Scientist: What is the target, and where does the binder sit?

Colleague: The target is a late embryogenesis abundant protein LEA-2 subgroup domain-containing protein, or possibly one domain of it. The binder, a nanobody, sits against several strands and nearby loops. All structures and outcomes here are computed predictions, untested by experiment.

Scientist: The target sequence is: MAAIPVNIVVDRHANFDVTFFITNKDGTPLNMVGYTGEAHFKKSYSATASVQVPLVFVNRTSGEIGISMTGAETGVLDRRRYVYDILLESPQGYKTRVIEGIVEVNPGVSS

The starting nanobody is: QLQLVESGGGLVQPGGSLRLSCEASGFSVGISTMGWYRQAPGKQRELVAFINTRGTIYYADSVKGRFTISRDNAKNTVYLQMNSLRPEDTAIYYCAKFSPYEGGYLHIYRPYWGKGTPVTVSS

Modelled complex:
Amino acid sequence: MAAIPVNIVVDRHANFDVTFFITNKDGTPLNMVGYTGEAHFKKSYSATASVQVPLVFVNRTSGEIGISMTGAETGVLDRRRYVYDILLESPQGYKTRVIEGIVEVNPGVSS
Amino acid sequence: QLQLVESGGGLVQPGGSLRLSCEASGFSVGISTMGWYRQAPGKQRELVAFINTRGTIYYADSVKGRFTISRDNAKNTVYLQMNSLRPEDTAIYYCAKFSPYEGGYLHIYRPYWGKGTPVTVSS
């Protein structure tokens, strides 16, 4: 299963929240009970360093997952653009990259 | 420009009924996945119900059998009929449009929220 490309915009030094709603192909919510997961930002796919960002299971039974960052966490983003993904692991051990894309960072003038 | 305007909230006694309305503009509800969320004070926003473009409906377990989602494409409006209301149904109710990101085995949506309409269930 290939990741769905979704680009996001982060205002640096501001709080950032994004929520995704995931369903199976038949329209039913993806049940994520027992899942674990990670979200990372990298400066490029070849970069060795990554920023692990807070992945939130907003509601596991209704297929709701998101990224939630404080202003301090977004403040560490010193590039205008990152690549990111969200990787989930089912209770059976299946790893799936469900979302990938570009993070566009607006640097702002206030901090 | 997308707008979602919720209405129909208010104060109601336990066991009572309310019908929430969500009038949409800037897009057609008939070709969109639409839903309702609620958020009680101090709690996370939770999905209550949705209806997709093919008419497939989901209800959270906490409301199944008591709440009914529907839409009227001619009025570009989505409804939530709430029966047998309980104090734990007290929340701000938000209409949502789900913008799809399709391509593969799973369907990914990014919700867009209205301003909400408050519902209070108390004696």

Numbering runs sequentially along each chain, without an antibody scheme. What does Y109S in the binder's CDR3 do?

Colleague: It is predicted to diminish binding. Y109 forms a backbone-to-backbone hydrogen bond with target F21 and also rests against that residue. Serine could keep the bond, so the missing ring is the likely cost, though the variant cannot be placed reliably on the target.

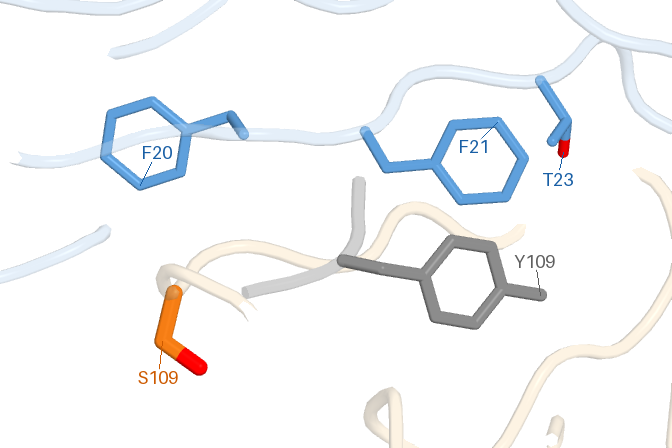
Y109S overlaid on the earlier pose, with the old side chain gray, the new one orange, and target F20, F21 and T23 blue. In every panel, a dashed line is a polar contact in that particular model; the text follows the consensus of the predictions, so the two can differ.

Scientist: What about R110F, next door?

Colleague: Predicted binding diminishes relative to the start. R110 lies against target V18 and F20. Phenylalanine would seem to suit those hydrophobic neighbors, but its rigid ring may fit less well than a flexible chain. The new pose is too uncertain to confirm that.

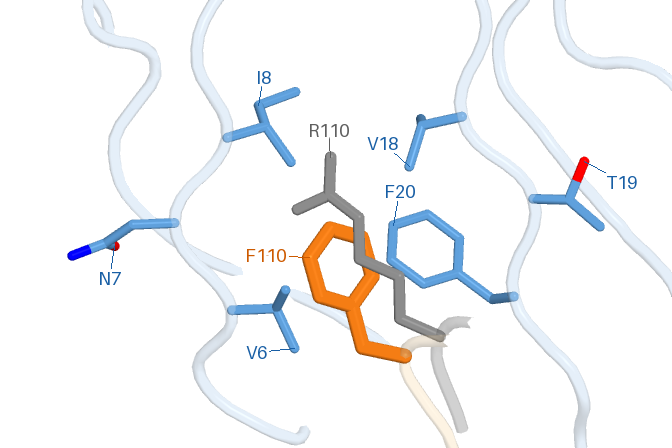
R110F with nearby target residues including V18 and F20.

Scientist: And Y101V, earlier in CDR3?

Colleague: That substitution is also expected to diminish binding. Y101 meets V6 in the target's N-terminal loop. Valine is hydrophobic but much shorter, and may not span the gap. Its own contacts are unresolved.

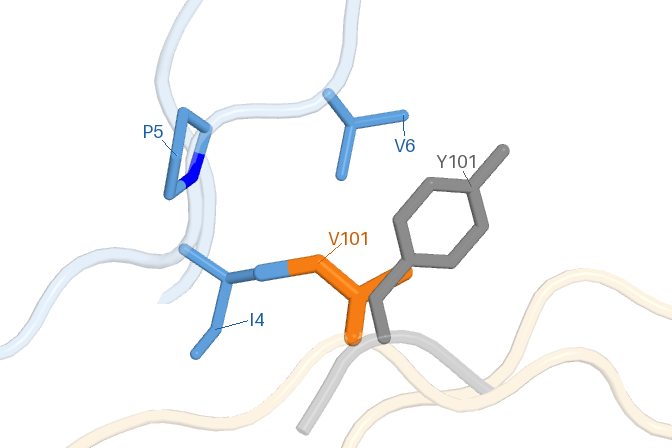
Y101V beside target I4, P5 and V6.

Scientist: How does Y109P fare?

Colleague: It diminishes predicted binding, and no dependable pose emerges. Proline lacks the aromatic ring that lay against target F21. It also has no backbone NH and restricts the chain's shape, which could disrupt the backbone pairing.

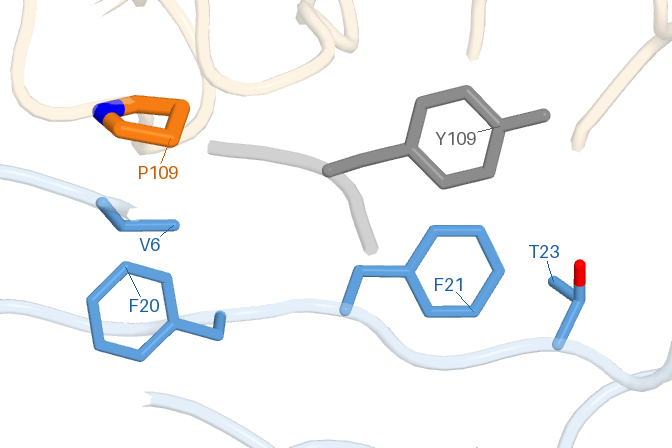
Y109P overlaid on the earlier pose, near target F20, F21 and T23.

Scientist: What happens with F50E in CDR2?

Colleague: Binding is predicted to diminish. F50 nestles against target F21 and P29. The variant's placement is uncertain, but glutamate would probably pay to shed water on that nonpolar patch without gaining a partner for its charge.

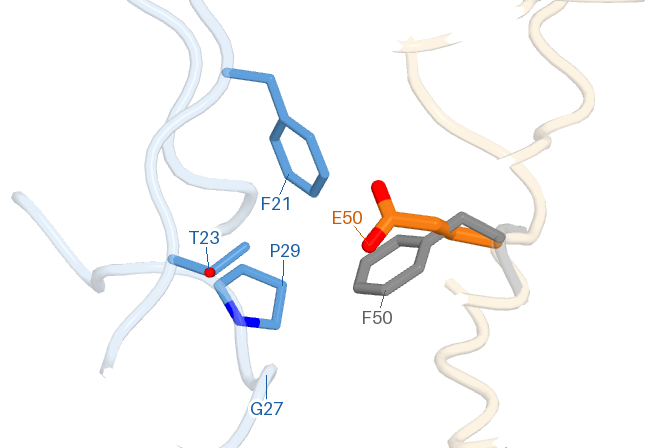
F50E overlaid on the earlier pose, with target F21, T23, G27 and P29.

Scientist: And Y109R?

Colleague: This too is predicted to diminish binding, with no clear pose. Arginine is large and retains a backbone NH, so those features alone seem insufficient. All three replacements at this position suggest that an aromatic ring matters beside target F21.

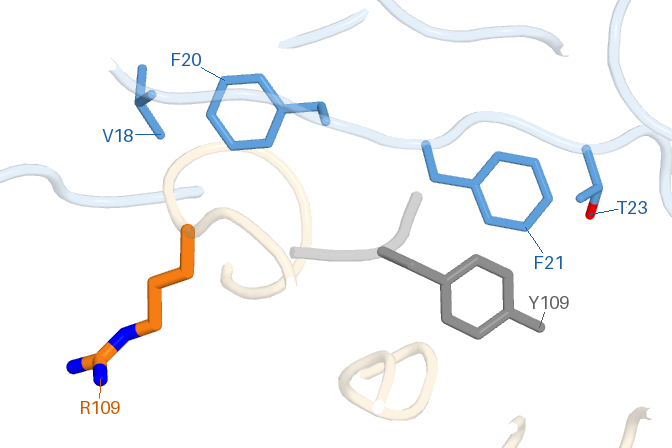
Y109R overlaid on the earlier pose, near target V18, F20, F21 and T23.

Scientist: What does F98L in CDR3 do?

Colleague: It diminishes modelled binding, so the start remains the running best. F98 is another ring touching target F21. Leucine preserves the hydrophobic character but not the flat face, which may be what counts, although I have no trustworthy pose to check.

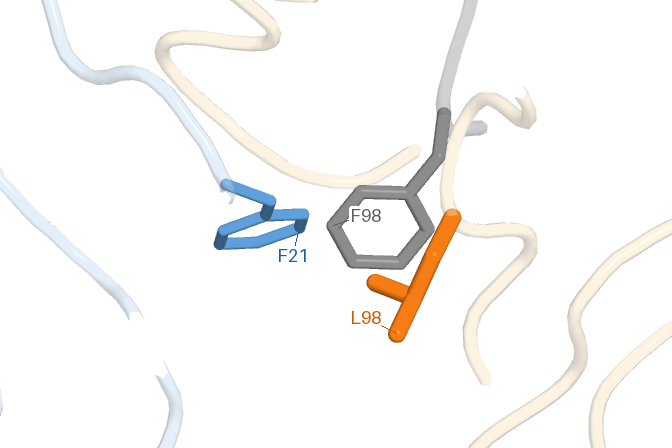
F98L beside target F21.

Scientist: How about G104E and H107D together, both in CDR3?

Colleague: The pair is predicted to boost binding greatly, and this variant becomes the running best. H107 paired its backbone with target T23, leaned on target K25 and hydrogen-bonded to that lysine's backbone. D107 keeps the pairing and packing, and trades the last bond for a salt bridge with K25. Position 104 stays peripheral, grazing target I4 as glycine and K25 as glutamate.

Elsewhere, the backbone of binder G103 gains a hydrogen bond to K25, and binder P111 meets target T19. Negative charge near the lysine is a plausible explanation, but neither substitution can take the credit alone.

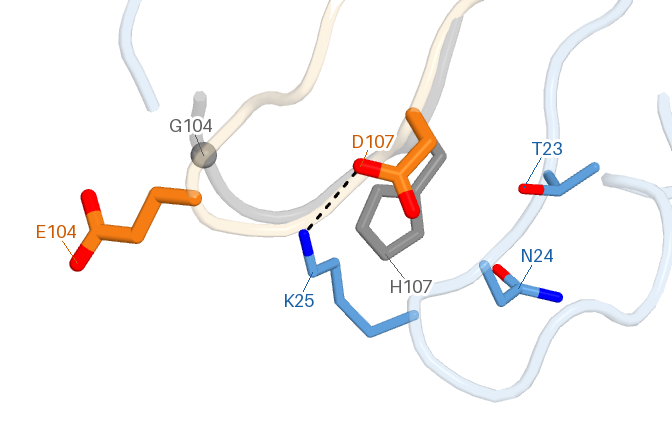
G104E and H107D with target T23, N24 and K25.

Scientist: With those carried forward, what do G103E and R110L do?

Colleague: Together they sharply diminish predicted binding. E103 keeps the backbone bond to target K25 and adds contact with target M1 and V98. In the running best, R110 touches target V18 and hydrogen-bonds to the backbone of target N7, whereas L110 lies against F20 instead. Binder I108 also loses target I4, and binder P111 loses target T19. The loop may be seated less well overall, through either substitution or both.

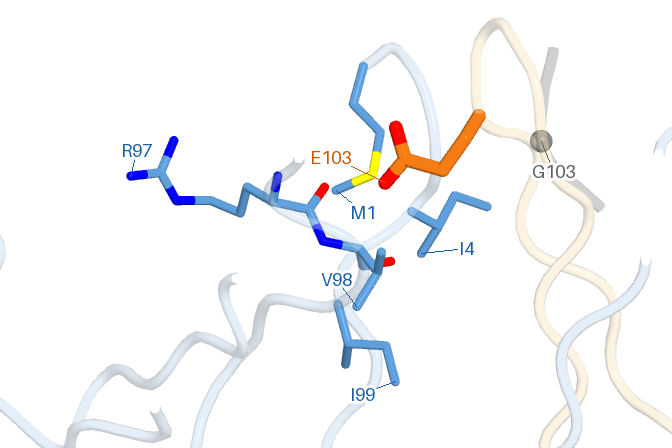
G103E with nearby target residues including M1 and V98.

Scientist: What about T56N in CDR2?

Colleague: In this background it is predicted to diminish binding greatly. T56 only brushes target D26, and the variant has no reliable placement. The contacts do not explain so large an effect.

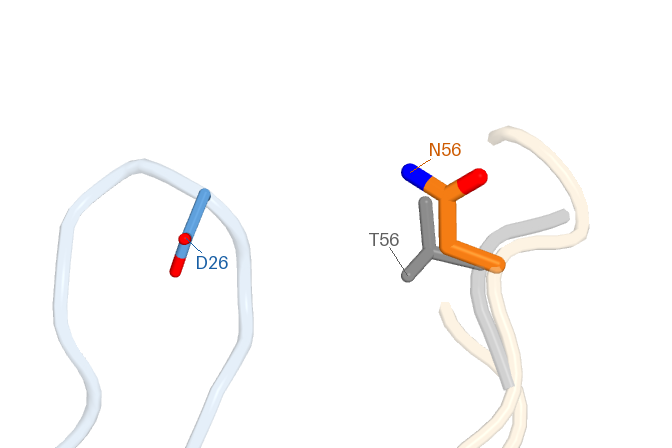
T56N overlaid on the earlier pose, beside target D26.

Scientist: And I108R in CDR3?

Colleague: Computed binding diminishes steeply. I108 sits among target I4, F20, I22 and I99, a hydrophobic cluster. Arginine probably brings too much length and a charge that is costly to bury, though where it ends up is unclear.

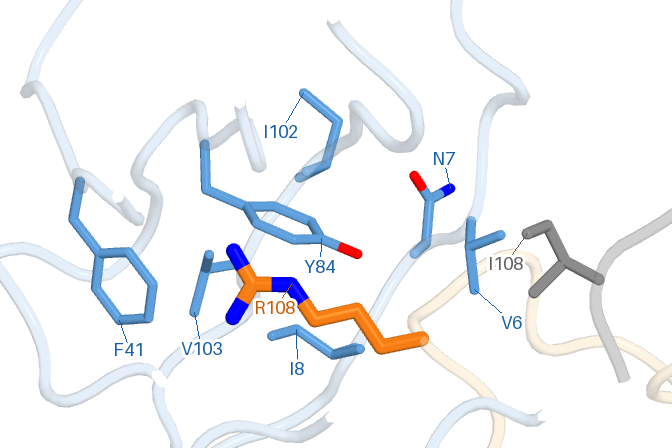
I108R overlaid on the earlier pose, with target residues including V6, I8, F41 and Y84.

Scientist: What comes of combining Y101K with E102D?

Colleague: That variant is expected to diminish binding severely. Previously, binder Y101 rested on target V6 while binder E102 skimmed target I4 and K25. The new contacts cannot be trusted. Replacing a ring with a charge beside valine may hurt, but shortening the neighboring acid could contribute too.

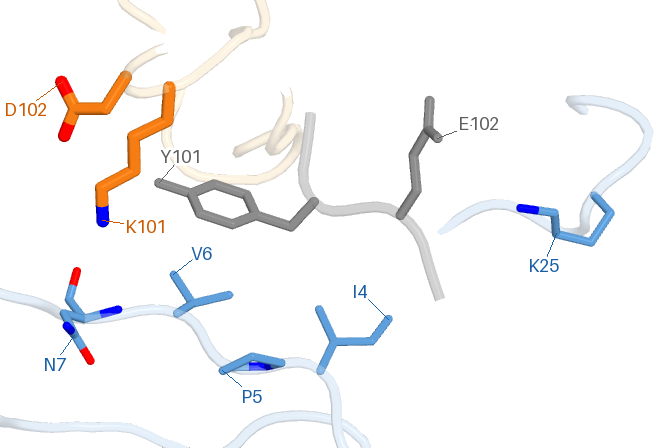
Y101K and E102D overlaid on the earlier pose, with target residues including I4, V6 and K25.

Scientist: How does R110I compare with the running best?

Colleague: It is predicted to boost binding and is carried forward. Isoleucine gives up the hydrogen bond to the backbone of target N7, but touches both V18 and F20 on the target. Binder Q44 also gains a hydrogen bond to the backbone of target V58, and binder L106 reaches target M1.

A compact, branched side chain seems to suit this spot. Hydrophobicity alone may not be enough, given the phenylalanine and leucine variants, although the former had a different background and the latter a second substitution.

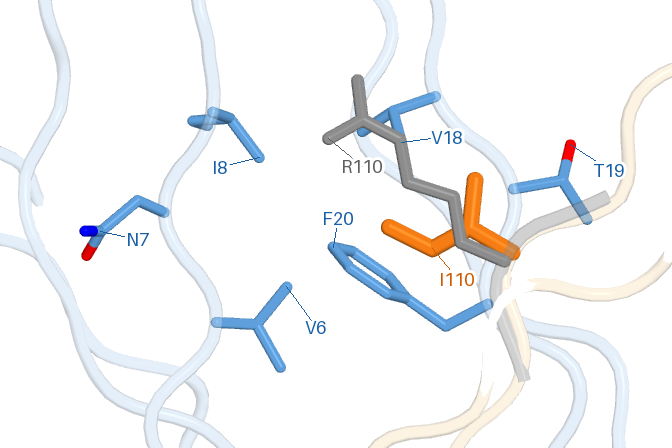
R110I with target residues including N7, V18 and F20.

Scientist: What about F50D with T56H in CDR2?

Colleague: They are predicted to diminish binding by a wide margin. In the running best, F50 contacts target F21 and G27, and T56 lightly touches target D26. Neither replacement holds a consistent contact, and the binder shifts. Its Q44, L47 and Y58 lose their contacts with target V58, F21 and P29, respectively. As with F50E, an acid may be unsuitable at position 50, but histidine's share cannot be separated.

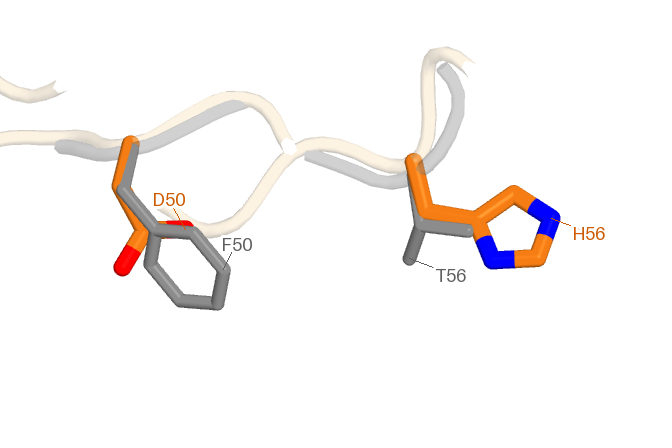
F50D and T56H with the old binder overlaid on the new pose, and no target residue close enough to draw.

Scientist: And Y101G?

Colleague: It strongly diminishes predicted binding. The tyrosine's contact with target V6 disappears, and glycine only grazes target I4. Binder I110 picks up V6, apparently without compensating, while binder R54 comes near the likewise positive target K25. Losing the ring and loosening the loop could both matter.

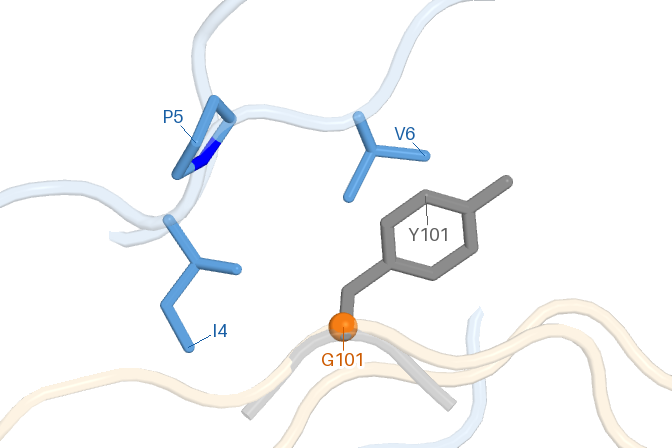
Y101G beside target I4, P5 and V6.

Scientist: What does T56N do now that the running best includes R110I?

Colleague: Here it is predicted to boost binding, giving a new running best. Where threonine scarcely reached target D26, asparagine settles against both D26 and G27. Its slightly longer polar side chain may suit that loop, even though binder R54 moves close to the like charge of target K25.

The same substitution greatly diminished predicted binding earlier, and the two backgrounds differ only at position 110. Perhaps I110 seats the binder so that N56 can reach the loop, but the contacts do not establish that.

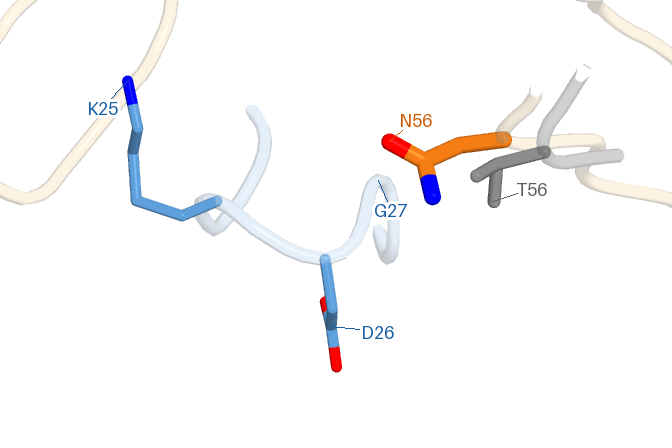
T56N with target K25, D26 and G27.

Scientist: What about Y58L in CDR2 together with I108W?

Colleague: Binding is predicted to diminish greatly, and the pose becomes uncertain. Y58 lay against target P29, and I108 occupied the target's I4, F20, I22 and I99 cluster. Tryptophan may be too bulky there, and leucine may lose a favorable contact between an aromatic ring and proline. Either or both could be responsible.

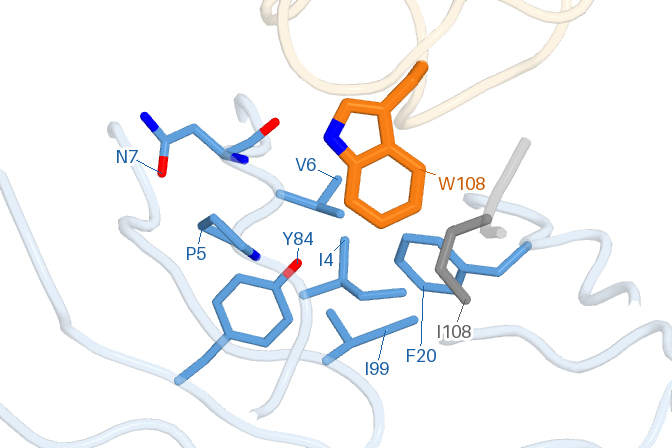
I108W overlaid on the earlier pose, with target residues including I4, F20 and I99.

Scientist: Which design is best overall?

Colleague: The one carrying T56N, G104E, H107D and R110I. Together these are predicted to boost binding greatly over the start, and the interface is modelled with confidence. Its sequence is: QLQLVESGGGLVQPGGSLRLSCEASGFSVGISTMGWYRQAPGKQRELVAFINTRGNIYYADSVKGRFTISRDNAKNTVYLQMNSLRPEDTAIYYCAKFSPYEGEYLDIYIPYWGKGTPVTVSS

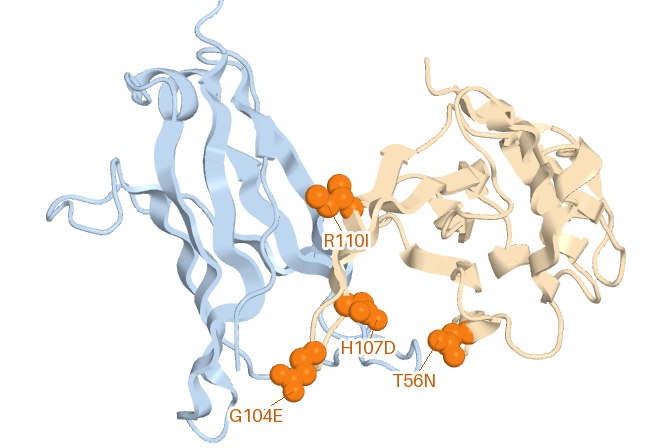
The whole final complex, with the target pale blue, the binder pale orange and the side chains that differ from the start as orange spheres.

Scientist: So what does this target want from a binder?

Colleague: The predictions favor a CDR3 that pairs its backbone with target T23 and F21 through positions 107 and 109, with well-fitted hydrophobic side chains alongside. That means isoleucine at 108 for the target's I4, F20, I22 and I99, and isoleucine at 110 for its V18 and F20. They favor keeping the binder's aromatic F50, F98 and Y109 around target F21, and Y101 against target V6.

At the polar loop, they favor binder D107 and E104 as a pair, with the aspartate bridging to target K25. Binder N56 suits target D26 and G27, but was favored only with I110 present.

They argue against charge at binder positions 50 and 108, proline in the paired backbone, and removing the aromatic rings. Extra bulk also looks risky, as with phenylalanine at 110 and possibly tryptophan at 108. Because one substitution can go either way, its predicted effect is worth rechecking whenever the rest of the interface changes.